Substitutions in a minibinder against a DUF4276 family protein

The binder covers a patch of helices and loops on a DUF4276 family protein from Candidatus Marsarchaeota group 2, where methionines, a tyrosine and a histidine lie among charged side chains. Nothing here is measured in a lab: both the structures and the effects of substitutions are computer predictions.

Target sequence: MKSIQIISEDIYGCDFFKEVAHRINREVRVFCNSAQAWSPKRGRIFAASNADLVIVCIDADARDPEGVEREQLKIIKRSARSEQDVEKRLKIVVFSYEAEEWIIASMKLKISGDKPSEVLRGKMGYEKKDLPKYAPHLDFNVLREMSVRSFIEFEKAVKDP

Starting binder: MTEEFRIYSQLFLFALARKYGAENLESFPKGGRLWVRIAGRPFKPYTLAQMKAAYLEWRRRNQ

Backbone model:
Amino acid sequence: MKSIQIISEDIYGCDFFKEVAHRINREVRVFCNSAQAWSPKRGRIFAASNADLVIVCIDADARDPEGVEREQLKIIKRSARSEQDVEKRLKIVVFSYEAEEWIIASMKLKISGDKPSEVLRGKMGYEKKDLPKYAPHLDFNVLREMSVRSFIEFEKAVKDP
Amino acid sequence: MTEEFRIYSQLFLFALARKYGAENLESFPKGGRLWVRIAGRPFKPYTLAQMKAAYLEWRRRNQ
């Protein structure tokens, strides 16, 4: 049985990504630890993990996704045992804004310009603690049809750790 | 207000927003019900059971 370590910003992300991962692949063991987006703790979690794959989830908050990935990679590499281990096991999944983009896309909502979680909060009463409750309500077919990059990359990683 | 009520209120409002546009909805919880107004019509109350049923029906039709 393959194992996956997820690194997420907080416990709500952890609960959310674990459930989504199990919806994608029921035959993987999934662990999650939380650490702030730019904390050196993320590198230490990577280095300490014996999972076959480590998925690092990072919000770009509308910044350049490739730049965000490079900076996250620097943090991971500071504690990594070797560059070969990073190349073999690490996958960085970058959200264009934040994980709530999966909710917006699944519900086919068109929301211009603003942070997804704030629009959901203002219009629908969404709170950060609600994120994991949406895991069973994501529409994977819609996410694929809309080519939501963060989901495509996460799904690919989880299907073939 | 229960967690189930909160979540199904949000899911119900998503289904309504898809149909009517999010900008045309107003809502507030009161007395164990979600009061919703669509495009200037009077507020109408919905129970948890009604919201859950409506959302699940919407989900079924859109899969």

The binder has 63 residues, so every residue numbered above 100 is the target's. Each mutant is compared with the reference, meaning the best design so far, beginning with the starting binder.

Changing glutamate 3 to histidine in the first helix and glutamate 23 to lysine in a loop gives a predicted loss. The glutamates only graze Lys133 and Lys123, respectively, and the mutant has no reliable pose. Losing acids near lysines may hurt, but the two effects cannot be separated.

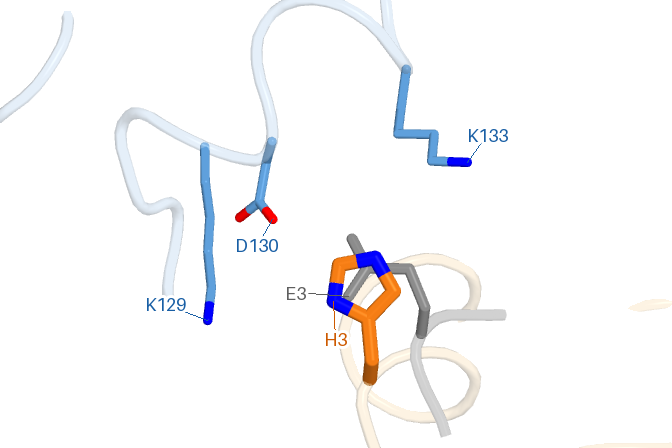
Glutamate 3 to histidine near Lys129, Asp130 and Lys133, with the old side chain gray, the new one orange and target residues blue. The close-ups each come from a single predicted structure, whose polar contacts are dashed; the text follows the consensus of the predictions, so the two can differ.

With glutamine 10 to valine, computed binding is about the same. This first-helix glutamine hydrogen bonds to Asp130, Tyr134 and the Gly125 backbone. Valine gives up those bonds, keeps the contact with Met124 and rests against Tyr134, so nonpolar packing may compensate. The reference keeps glutamine.

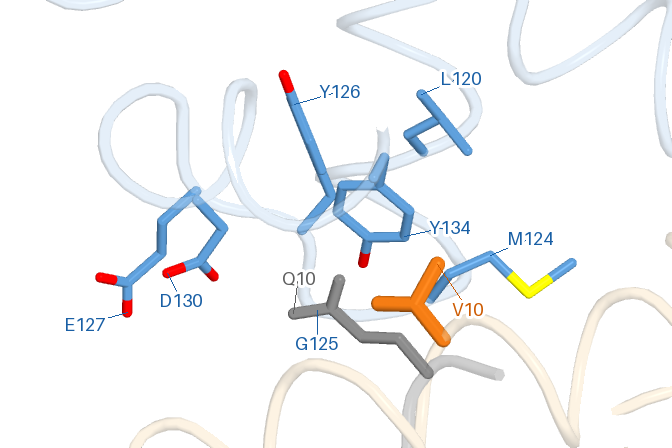
Glutamine 10 to valine, with target Met124, Gly125, Asp130 and Tyr134.

The arginine 18 to tryptophan mutant is predicted to bind more weakly. Arg18, late in the first helix, lies against Lys108 despite their shared charge. Tryptophan would remove that repulsion, but its rigid ring may fit poorly, although no dependable pose confirms this.

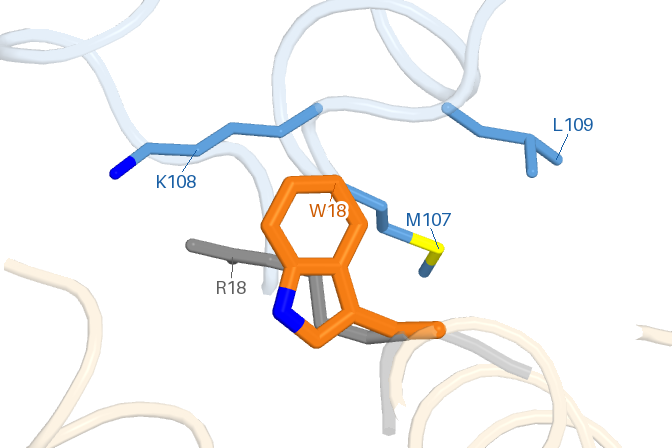
Arginine 18 to tryptophan, beside target Met107, Lys108 and Leu109.

Combining glutamate 3 to arginine with arginine 18 to tyrosine brings a large predicted loss. It puts a positive charge near Lys133 and a ring near Lys108. Either could be responsible, and the mutant cannot be placed with confidence.

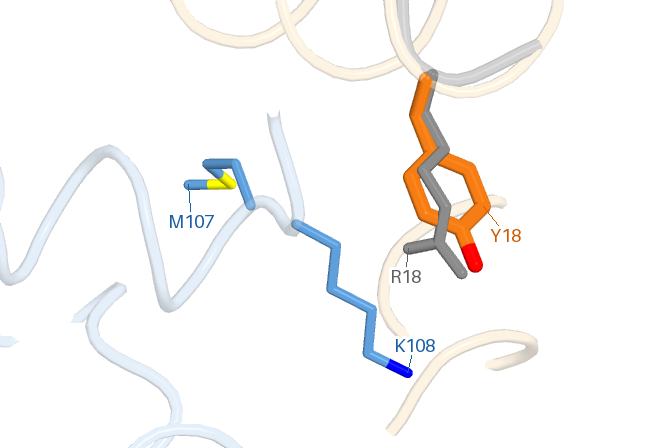
Arginine 18 to tyrosine, laid onto the earlier design's pose beside target Met107 and Lys108.

On changing leucine 11 to arginine, computed binding goes up. This first-helix leucine sits against Tyr134 and His137, whereas arginine finds no lasting partner. Elsewhere, binder Glu3 gains a salt bridge to Lys129 and Phe14 reaches His137, so the benefit may be indirect. This mutant becomes the reference.

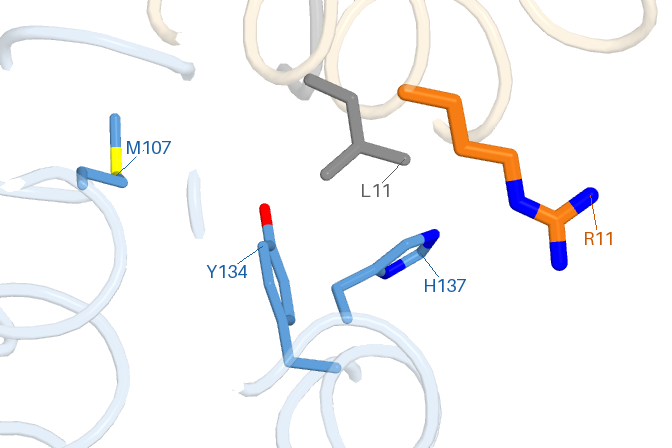
Leucine 11 to arginine, with target Met107, Tyr134 and His137.

Arginine 6 to lysine with phenylalanine 14 to tyrosine sends computed binding far down. In the first helix, Arg6 forms salt bridges with Glu127 and Asp130, while Phe14 nestles among Met107, Met124, Tyr134 and His137. Lysine may bridge the acids less well, or tyrosine's hydroxyl may be costly to bury, but the mutant's pose is too uncertain to tell.

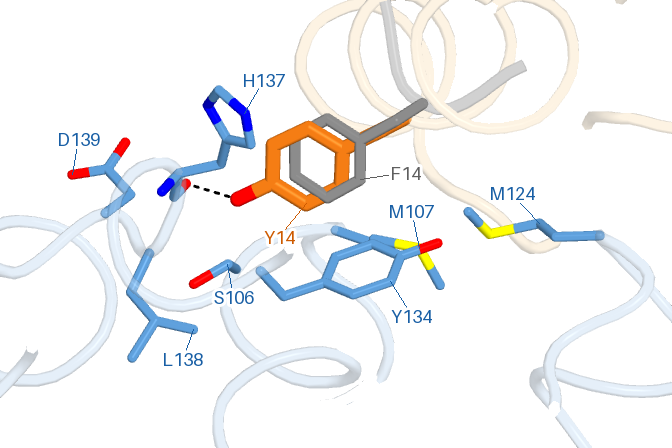
Phenylalanine 14 to tyrosine, among target Met107, Met124, Tyr134 and His137.

Alanine 22 to glycine produces a large predicted loss. In the loop after the first helix, alanine touches Leu109 and its backbone hydrogen bonds to Lys123. Glycine removes the methyl group and allows more backbone freedom, and no convincing pose emerges.

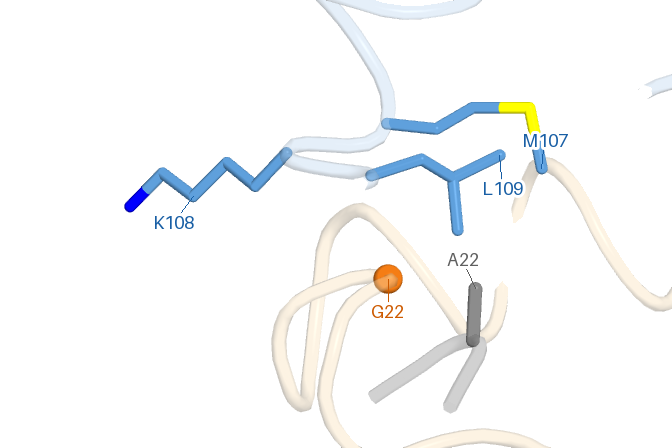
Alanine 22 to glycine, near target Met107, Lys108 and Leu109.

Alanine 22 to glycine together with proline 42 to glutamate gives a predicted gain. Gly22 loses the Leu109 contact, keeps the Lys123 bond and adds a backbone-to-backbone hydrogen bond with Met107. Binder Ala17 now meets Met107, and Arg18 hydrogen bonds to Lys108 and His137. Position 42, also in a loop, has no stable target contact before or after. Since glycine alone does badly, replacing the proline may help the binder settle differently. Both substitutions are carried forward.

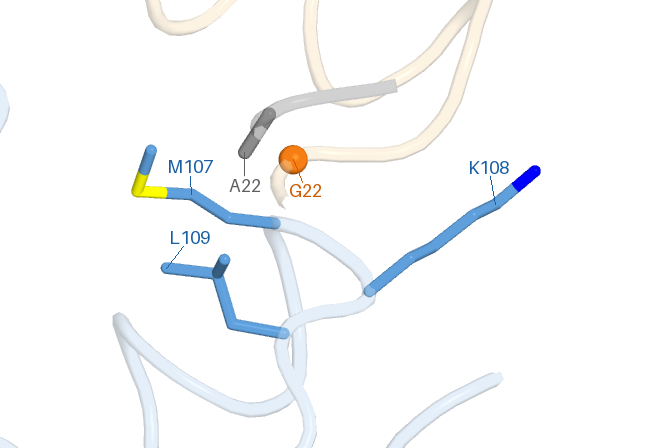
Alanine 22 to glycine in the double mutant, with target Met107, Lys108 and Leu109.

With arginine 18 to asparagine, the binder is predicted to bind more tightly. It trades a salt bridge with Asp139 and a bond to the His137 backbone for hydrogen bonds to Asp139 and the Ser106 backbone. A compact amide seems to suit this polar edge, and Asn18 enters the reference.

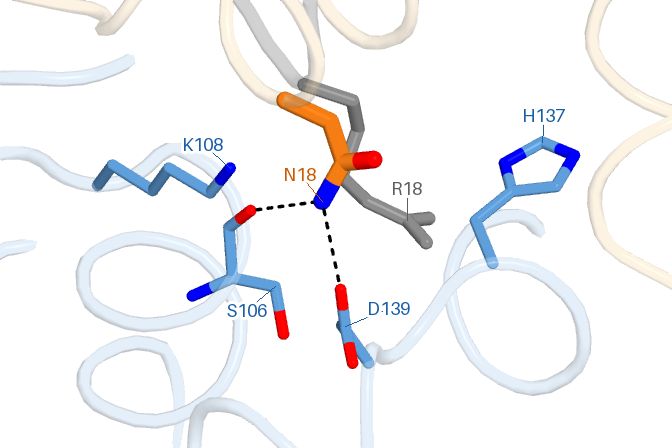
Arginine 18 to asparagine, with target Ser106, Lys108, His137 and Asp139.

For arginine 6 to histidine plus leucine 25 to glutamate, computed binding goes down sharply. Arg6 pairs with Asp130, and the backbone of Leu25, in the first strand, bonds to Lys123. The shorter, mostly neutral histidine probably cannot keep the salt bridge, but the pose is unresolved and the glutamate may also contribute.

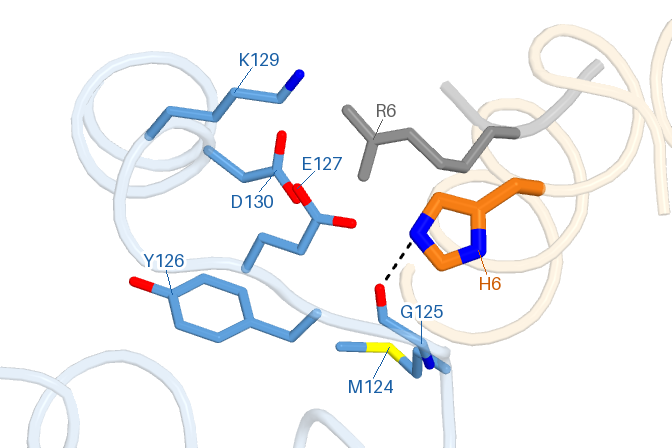
Arginine 6 to histidine, near target Glu127, Lys129 and Asp130.

Arginine 11 to leucine with asparagine 18 to arginine yields a predicted gain and becomes the reference. Arg18 recovers its Asp139 salt bridge and its bond to the His137 backbone, while Leu11, like the arginine it replaces, only brushes the target. Binder Arg6 also gains packing against Glu127, and Arg59 against His137. Both substitutions undo earlier gains, which suggests that preferences here depend on the surrounding sequence.

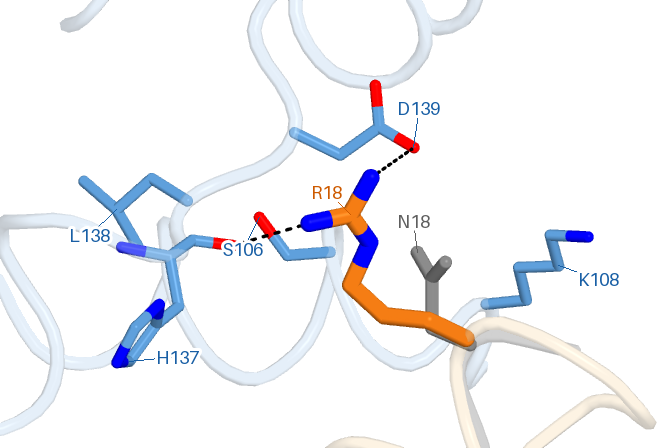
Asparagine 18 to arginine, with target Ser106, Lys108, His137 and Asp139.

Glutamate 23 to aspartate leaves predicted binding essentially unchanged. The loop glutamate hardly reaches Lys108 and Leu109, whereas aspartate lies against Leu109 and Lys110 and bonds to the Lys110 backbone. These added contacts bring no evident benefit, and glutamate stays.

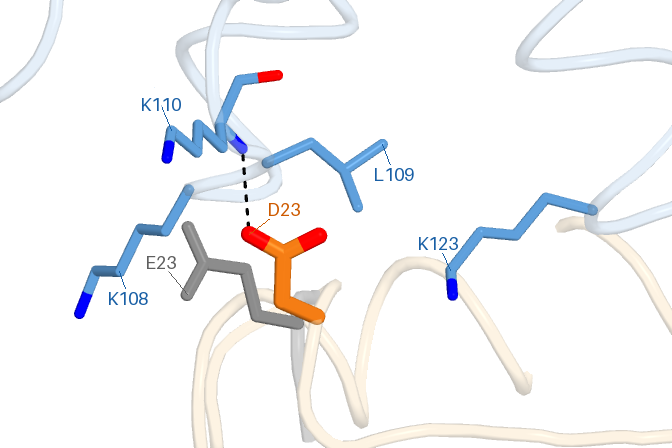
Glutamate 23 to aspartate, beside target Lys108, Leu109 and Lys110.

The leucine 13 to methionine mutant is predicted to bind more weakly. Both side chains reach from the first helix to Met124, so the contacts do not explain the loss. Methionine's greater flexibility is one possible cost.

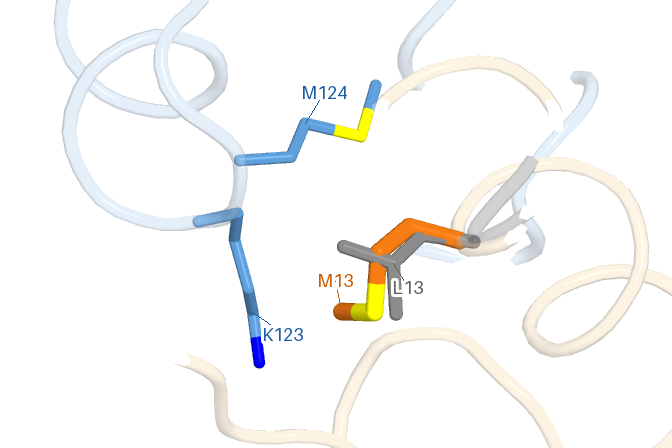
Leucine 13 to methionine, with target Lys123 and Met124.

After changing arginine 59 to alanine in the second helix, computed binding goes up. Arginine leans on His137, which alanine scarcely reaches, and no new contact accounts for the gain. A long, charged side chain may cost more here than its packing returns. Ala59 is kept.

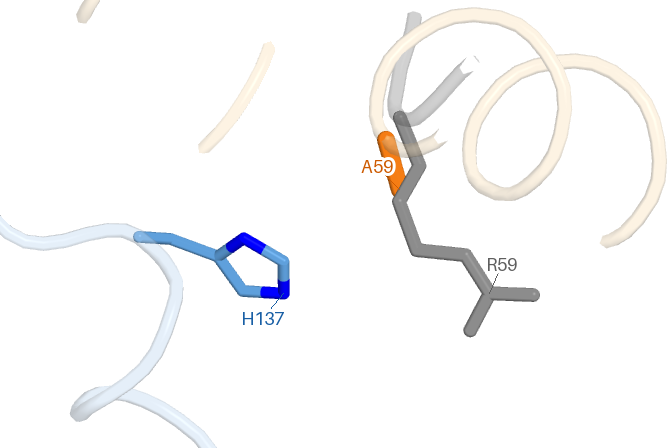
Arginine 59 to alanine, beside target His137.

Phenylalanine 14 to methionine causes a large predicted loss. Both residues touch Ile103, Ser106, Met107, Tyr134 and His137. With the same neighbours, the difference probably lies in shape, since a flat, rigid ring can fill a hollow and meet other rings in ways a flexible chain cannot.

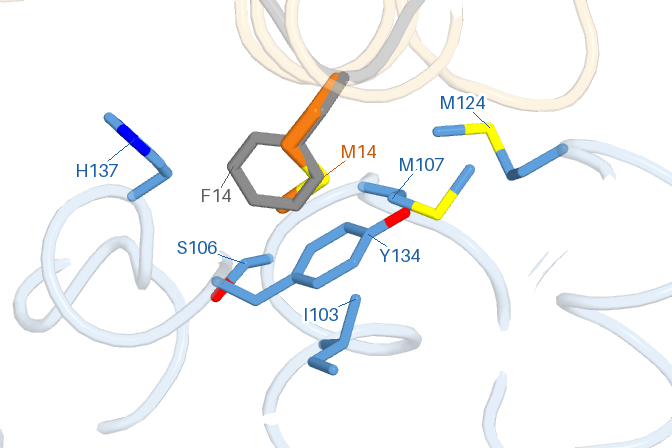
Phenylalanine 14 to methionine, among target Ile103, Ser106, Met107, Tyr134 and His137.

With alanine 17 to methionine, computed binding goes down. This first-helix alanine sits against Met107, and methionine extends to Lys123 and Met124 as well. A loss despite more contact suggests that the space suits a small residue.

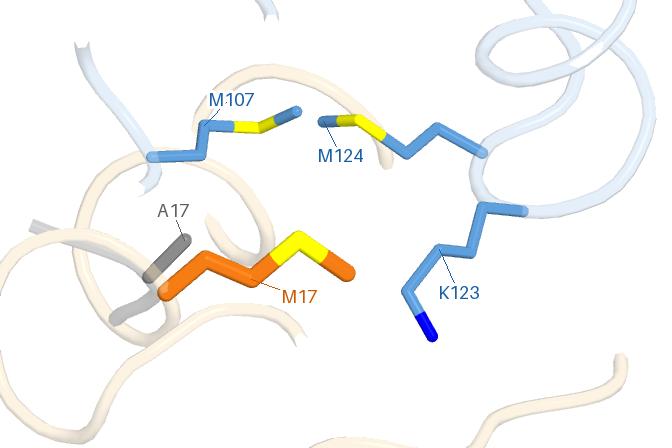
Alanine 17 to methionine, with target Met107, Lys123 and Met124.

Arginine 6 to glutamine is a predicted loss. The salt bridges to Glu127 and Asp130 disappear, along with a hydrogen bond to the Gly125 backbone, and glutamine only skims Glu127. This single substitution supports the idea that the acidic patch favors a long, positive side chain.

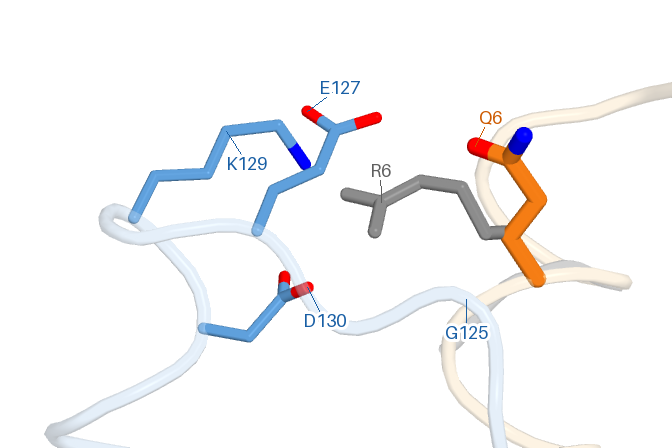
Arginine 6 to glutamine, near target Gly125, Glu127, Lys129 and Asp130.

Leucine 13 to phenylalanine makes no appreciable difference to computed binding. The ring keeps the Met124 contact and adds Met107, so there appears to be room for it without any advantage. The reference retains leucine.

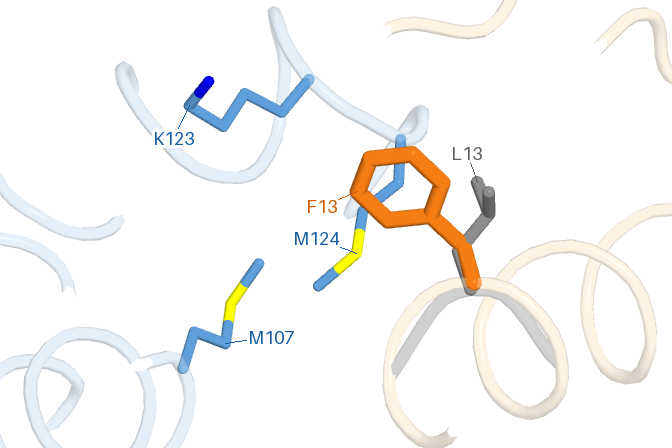
Leucine 13 to phenylalanine, with target Met107, Lys123 and Met124.

The best design of the series carries alanine 22 to glycine, proline 42 to glutamate and arginine 59 to alanine, and is predicted to bind far more tightly than the starting binder.

Final binder: MTEEFRIYSQLFLFALARKYGGENLESFPKGGRLWVRIAGREFKPYTLAQMKAAYLEWARRNQ

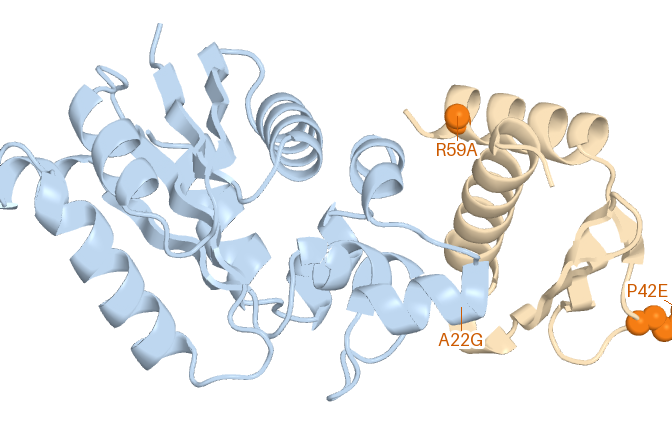
The whole final complex, with the target pale blue, the binder pale orange and side chains that differ from the start as orange spheres.

Against this target, the predictions favor an interface carried by the binder's first helix. They prefer phenylalanine at 14 among Met107, Tyr134 and His137, arginine at 6 facing Glu127 and Asp130, and a small residue at 17 against Met107. Beside Met124, position 13 accepts leucine or phenylalanine, and position 10 glutamine or valine. Position 18 does best with arginine or asparagine reaching Asp139, while the choice of leucine or arginine at 11 depends on context.

Beyond that helix, the predictions favor alanine at 59, with binder Tyr55 and Trp58 covering His137, and glycine at 22 only alongside glutamate at 42. They argue against methionine at 13, 14 or 17, tryptophan at 18 and loss of the positive charge at 6. Tyrosine at 14 or 18 and replacements for Glu3, which pairs with Lys129 in the final design, also look unfavorable, though that evidence comes only from double mutants.